A minibinder for an Anaerococcus S4 domain protein

The binder covers a mixed surface on the RNA-binding S4 domain-containing protein from Anaerococcus: a largely nonpolar patch on one helix, and neighbouring loops and strands that carry several arginines and lysines. Nothing here is measured in a laboratory, and structures and outcomes alike are computed predictions.

The target sequence is: MALEYNLDHISDKQKKTNIRKALSILEKAFYKRIETKSFFLDPFEQKTIAEIANKNSIKICFLGGNIDAERKIFVANYFYEPLYEPNYISVMEFESQDISHPDVLGALLSLGIDRNDIGDISILDGKVVFAISLDQADFVEFNLSKIKNERITLIKKEDAKLDLIKPSYELHDGFVSSLRLDNLLGLILSTSRTKAKDIVKARLVKVDYQIIEDPSIQVDENSLISVRRFGRFIFDKIDGLSKKGNYHISYRKVK

The 63-residue starting binder is: MKLEYLNRFISEEAFEKKRKEFEGDIDELVSSILKDVFGLSENDILFDEIYDEFYDEIEEDEE

Binder Phe9 and Phe38 rest on the helical patch around target Pro102. A binder loop containing positions 40 to 45 then leads into helix 4, which runs past target Arg228 and Arg229. Every substitution is in the binder, and each variant is compared with the incumbent, the best design so far.

For p.Glu42Phe with p.Asn43Tyr, predicted binding suffers greatly. In the binder's loop, Glu42 forms a salt bridge with target Arg203, while binder Asn43 hydrogen-bonds to target Asp12. The variant cannot be placed reliably on the target. Lost polar pairing and crowding by two rings are both plausible causes, and the pair is discarded.

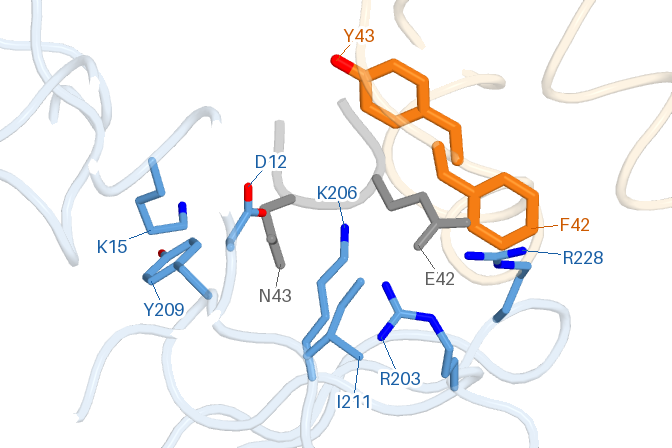
Substitutions p.Glu42Phe and p.Asn43Tyr are overlaid on the earlier pose, with old side chains gray, new ones orange and target residues, including Asp12 and Arg203, blue. Each close-up shows one of several predicted models, with close polar atoms joined by dashes; the description keeps to bonds found in a majority of the models.

The p.Phe9Pro and p.Asp44Ser variant's engagement with the target is predicted to fade sharply. Binder Phe9 lies against target Pro102 and Asp103, and binder Asp44 pairs with target Arg115. Proline may distort helix 1, and serine removes a charge from the loop, but no dependable complex emerges to show which matters.

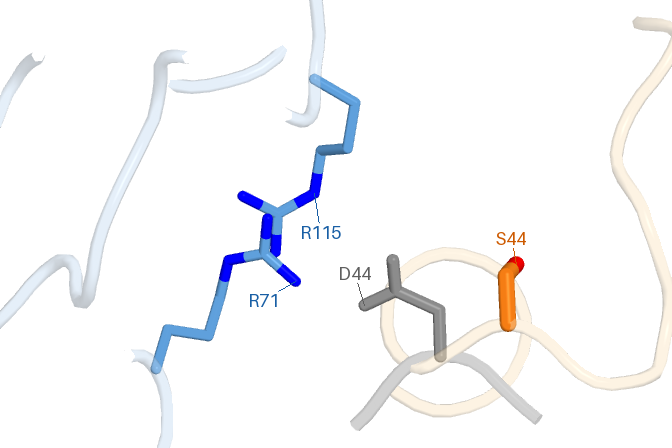
Substitution p.Asp44Ser appears with target Arg71 and Arg115.

Carrying p.Ile45Tyr and p.Tyr51Phe, the binder forms a modelled interaction about as strong as the incumbent's. Loop position 45 trades packing against target Glu70 and Tyr209 for contact with target Arg71 and Asp120, plus a hydrogen bond to the target's Ile121 backbone. Binder Phe51 lies against target Arg228 and Arg229, as the tyrosine does. New contacts need not bring a net gain, and the starting design stays.

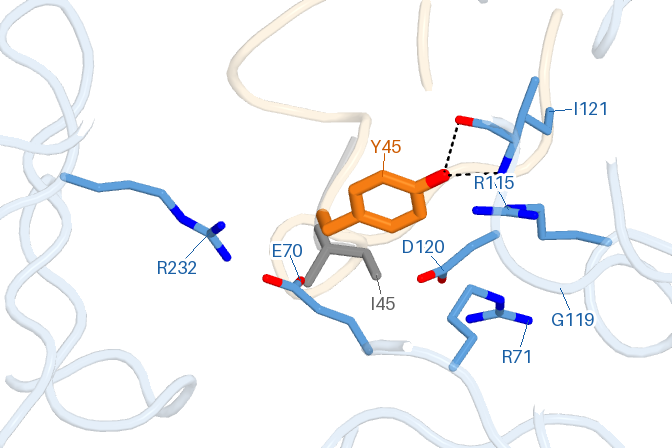
Substitution p.Ile45Tyr is shown among target Glu70, Arg71, Asp120 and Ile121.

With p.Asp44Gln and p.Asp48Asn, the binder's predicted hold loosens markedly. Binder Asp44 in the loop and Asp48 in helix 4 form salt bridges with target Arg115 and Lys206, respectively. Amides can still hydrogen-bond, yet the variant's placement becomes uncertain, suggesting that at least one of these charges matters.

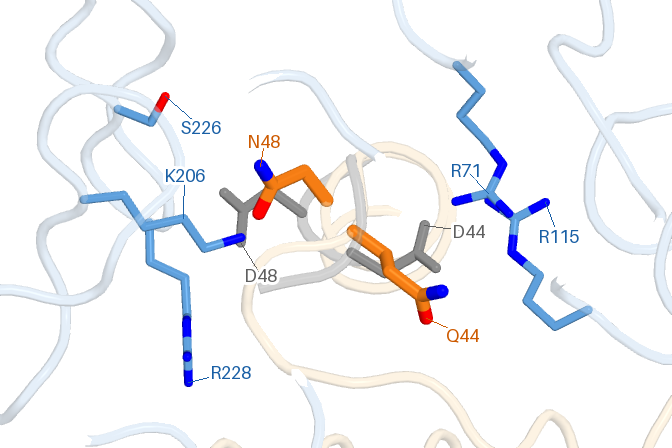
Substitutions p.Asp44Gln and p.Asp48Asn are overlaid on the earlier pose near target Arg115, Lys206 and Arg228.

The expected affinity for p.Leu40Phe with p.Glu49Ala declines from the incumbent's. The binder's loop residue Leu40 sits against target Leu105, whereas binder Glu49 in helix 4 only grazes target His101. A rigid ring may fit poorly in the leucine's space, although without a trustworthy structure neither substitution can be singled out.

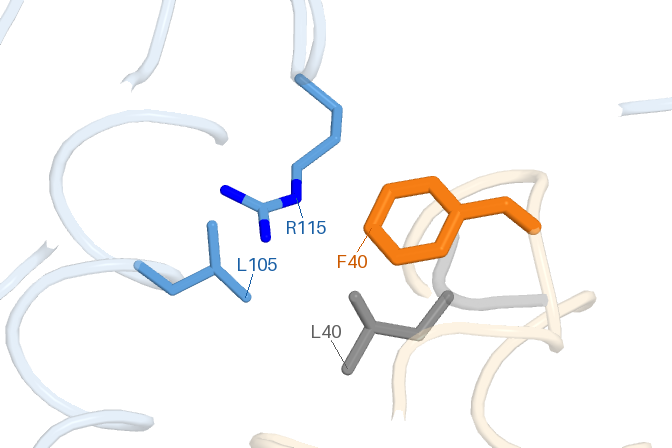
Substitution p.Leu40Phe is superimposed on the earlier pose beside target Leu105 and Arg115.

Against the incumbent, p.Glu59Asp roughly ties on predicted binding. Binder Glu59, late in helix 4, just reaches target Arg229, and the shorter aspartate makes no lasting contact. So marginal an interaction apparently costs little to lose. The incumbent stays.

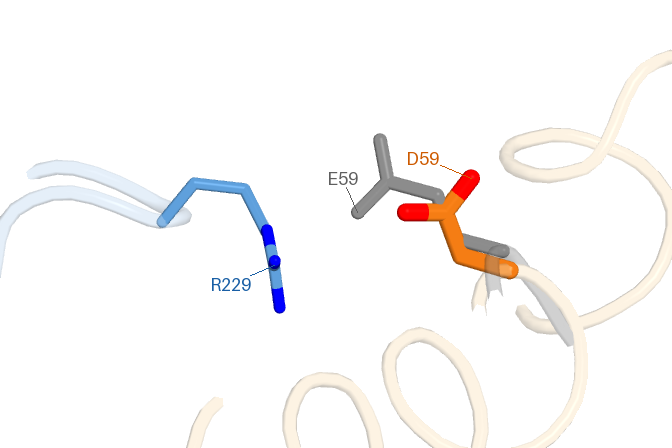
Substitution p.Glu59Asp appears with target Arg229.

In the case of p.Asn43Glu with p.Phe47Arg, computed binding suffers severely. Binder Asn43 hydrogen-bonds to target Asp12, and binder Phe47 in helix 4 leans on target Arg228. Each substitution would put like charges together, so repulsion is a reasonable inference, though the variant's geometry is too uncertain to confirm it.

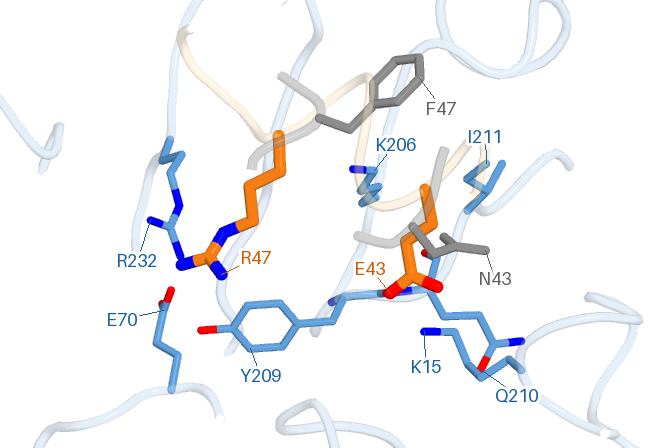
Substitutions p.Asn43Glu and p.Phe47Arg are overlaid on the earlier pose with target Lys15, Lys206, Ile211 and Arg232.

The p.Phe38Tyr and p.Glu49Lys variant's engagement is expected to fade. Binder Phe38 in helix 3 nestles against target Pro102, Leu105, Gly106 and Leu109, a nonpolar surface with little to offer a hydroxyl. The lysine also reverses a charge near target His101. Either could contribute, and no clear binding arrangement emerges.

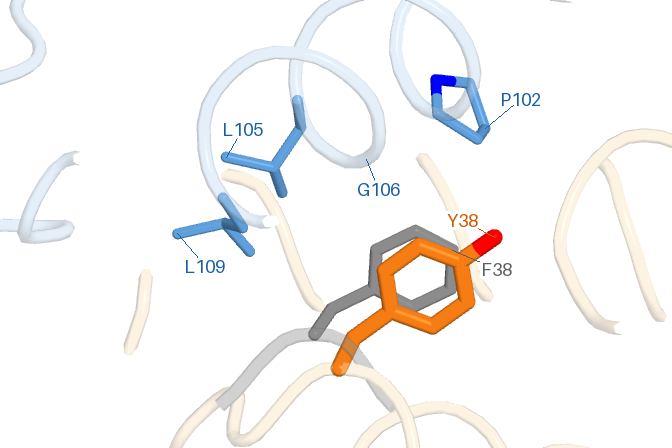
Substitution p.Phe38Tyr is shown with target Pro102, Leu105, Gly106 and Leu109.

Carrying p.Phe9Tyr and p.Glu53Leu, the binder forms a predicted interaction far weaker than the incumbent's. Binder Phe9 covers target Pro102 and Asp103, while binder Glu53 in helix 4 merely brushes that proline. The added hydroxyl may be hard to accommodate, but the new contacts are unresolved and the leucine could also be responsible.

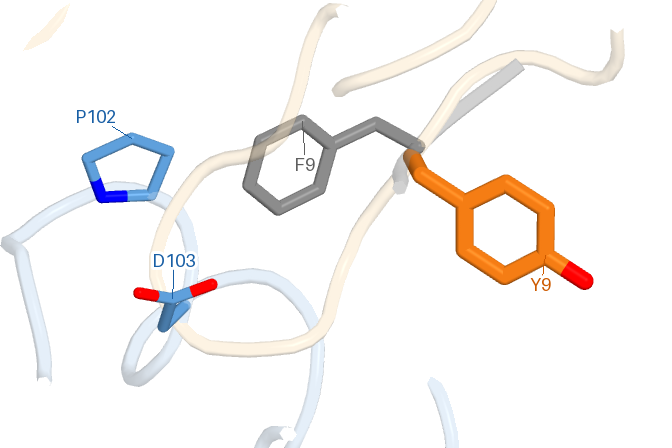
Substitution p.Phe9Tyr is superimposed on the earlier pose beside target Pro102 and Asp103.

With p.Glu49Ile and p.Tyr51Phe, the modelled hold tightens, and this variant becomes the incumbent. Binder position 49 still only grazes target His101, and the binder's ring at 51 still meets target Arg228 and Arg229, so the contacts do not explain the gain. A less polar helix 4 may shed water more easily. The earlier tie involving p.Tyr51Phe hints at a role for the isoleucine, but neither substitution is tested alone.

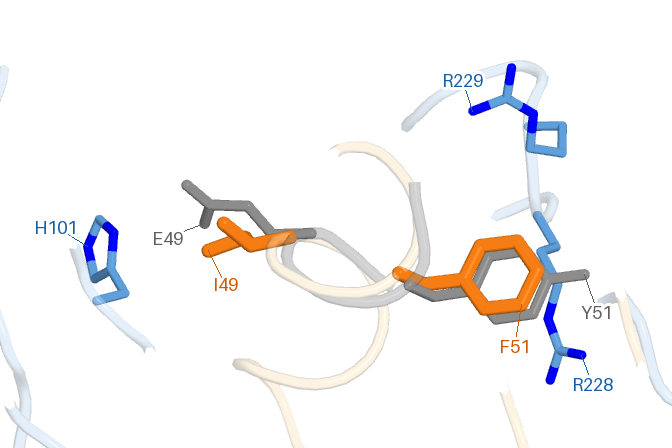
Substitutions p.Glu49Ile and p.Tyr51Phe appear with target His101, Arg228 and Arg229.

The predicted affinity for p.Phe38Trp falls far below the incumbent's. Binder Phe38 fits against the target helix from Pro102 to Leu109, whereas the tryptophan variant finds no convincing placement. Together with the tyrosine variant, this suggests a patch with little room for anything larger than phenylalanine.

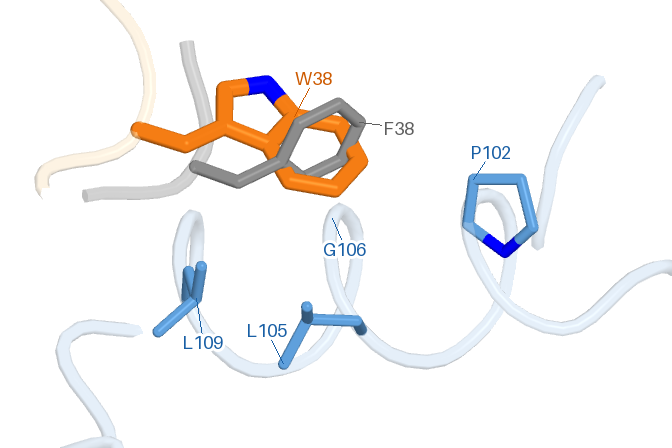
Substitution p.Phe38Trp is shown with target Pro102, Leu105, Gly106 and Leu109.

Against the incumbent, p.Phe51Asp with p.Asp56Trp loses heavily on computed binding. Helix 4 gives up both a ring lying against target Arg228 and Arg229 and a salt bridge to the latter, and the complex becomes poorly defined. Arginine can partner either rings or acids, so the result suggests that where each sits matters.

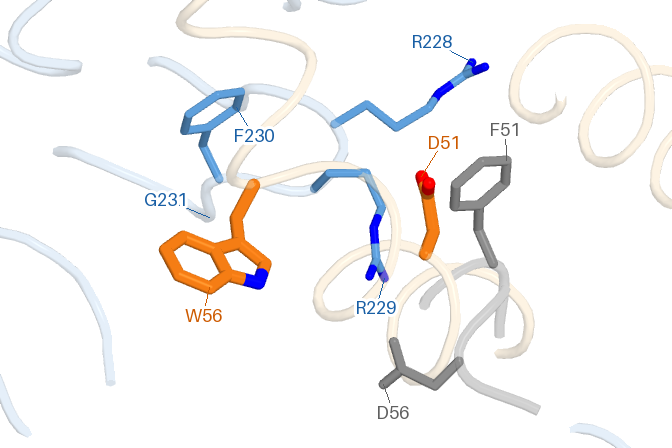
Substitutions p.Phe51Asp and p.Asp56Trp are overlaid on the earlier pose near target Arg228 and Arg229.

For p.Leu34Val with p.Asn43Ser, predicted binding improves greatly, and both are carried forward. Binder Ser43 keeps the hydrogen bond to target Asp12 and the packing against target Ile211, and now makes a backbone hydrogen bond with target Lys15. Binder position 34, in helix 3, has no persistent target contact before or after. Elsewhere, binder Leu40, Ser41 and Asp48 gain contacts with target Arg115, Gln14 and Arg228, respectively, while binder Tyr5 loses its packing against target Pro102 and binder Asp27 its salt bridge to target Arg228. The small serine may let the loop settle closer, though the valine could contribute from within the binder.

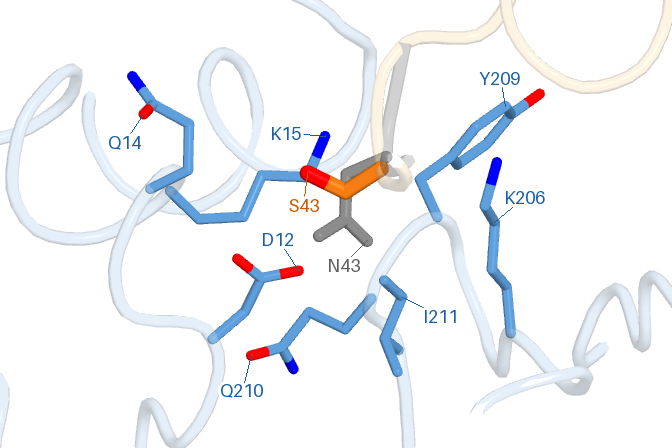
Substitution p.Asn43Ser appears among target Asp12, Gln14, Lys15 and Ile211.

The p.Ser43Tyr variant's engagement is predicted to fade steeply. The ring contacts target Asp12, Lys15, Gln210 and Ile211, but both of the serine's hydrogen bonds disappear. Binder Ser41 also leaves target Gln14, and binder Asp52 loses its salt bridge to target Arg229. Extra packing seems a poor exchange for a compact polar fit, and the serine stays.

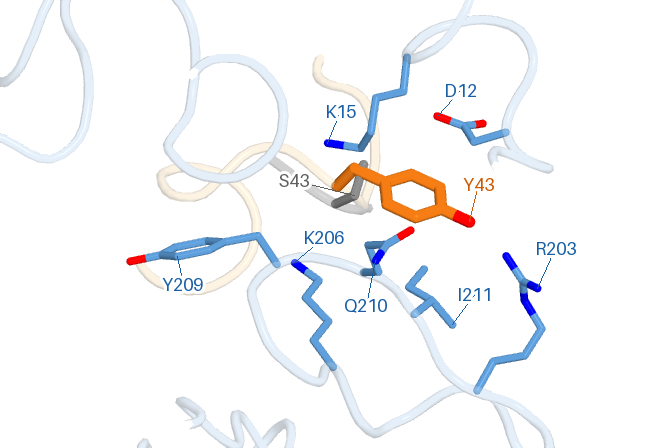
Substitution p.Ser43Tyr is shown with target Asp12, Lys15, Gln210 and Ile211.

Carrying p.Asp44Ala, the binder forms a computed interaction much weaker than the incumbent's. Binder Asp44 supplies a salt bridge to target Arg115 and a backbone hydrogen bond to target Lys206, and with alanine the binder's position is no longer dependable. This isolates a site changed earlier only in pairs, and loss of the carboxylate would account for serine, glutamine and alanine alike.

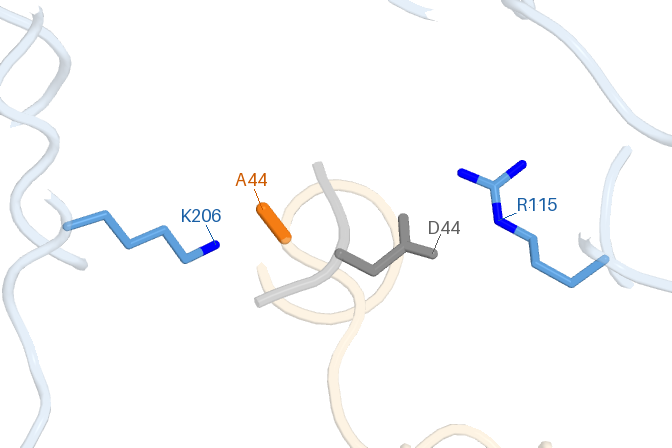
Substitution p.Asp44Ala is superimposed on the earlier pose beside target Arg115 and Lys206.

With p.Glu53Tyr, the expected hold tightens, giving a new incumbent. Where the glutamate only skims target Ser100, His101 and Pro102, the tyrosine lies against all three and hydrogen-bonds to the histidine. Binder Glu42 also gains a salt bridge to target Arg228. The ring probably helps by covering the edge of the helical patch.

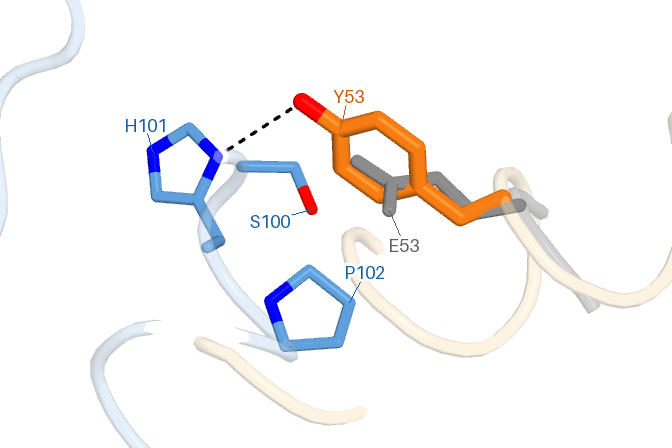
Substitution p.Glu53Tyr appears with target Ser100, His101 and Pro102.

The modelled affinity for p.Tyr5Lys with p.Asp27Asn improves on the incumbent's, and both are kept. In the incumbent, binder Tyr5 in helix 1 hydrogen-bonds to target Ser100 and again touches target Pro102. The lysine makes no stable contact, nor does either residue at binder position 27 in helix 3. The contacts leave this gain unexplained.

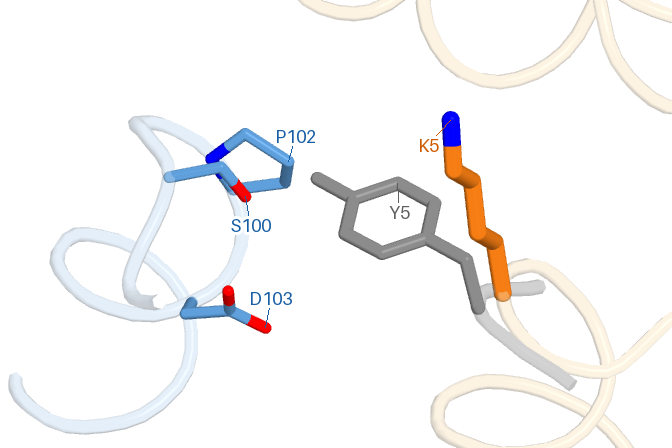
Substitution p.Tyr5Lys is shown with target Ser100, Pro102 and Asp103.

The best design overall carries p.Tyr5Lys, p.Asp27Asn, p.Leu34Val, p.Asn43Ser, p.Glu49Ile, p.Tyr51Phe and p.Glu53Tyr. It is predicted to bind far better than the start, through a confidently modelled interface.

Its sequence is: MKLEKLNRFISEEAFEKKRKEFEGDINELVSSIVKDVFGLSESDILFDIIFDYFYDEIEEDEE

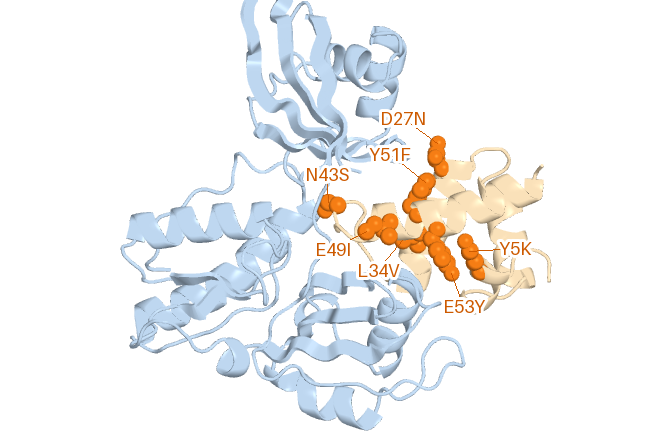
The whole final complex shows the target in pale blue and the binder in pale orange, with side chains that differ from the start as orange spheres.

The predictions favor a binder that covers the target's Pro102 helix with nonpolar side chains of the existing size: phenylalanine at binder position 38 and, on evidence from pairs only, Phe9 and Leu40. Binder Tyr53 extends that cover. In the binder's loop, they favor a small hydrogen-bonding residue at 43, facing target Asp12 and Lys15, and aspartate at 44, facing target Arg115. Less directly, they support binder acids at 42, 48, 52 and 56 for target Arg203, Lys206, Arg228 and Arg229, binder rings at 47 and 51 against the target's Arg228 and Arg229 loop, and binder Ile49 beside target His101. They argue most clearly against extra bulk at binder positions 38 and 43 and against removing the charge at 44. More tentatively, they disfavor proline in helix 1 and new like-charge pairs across the interface.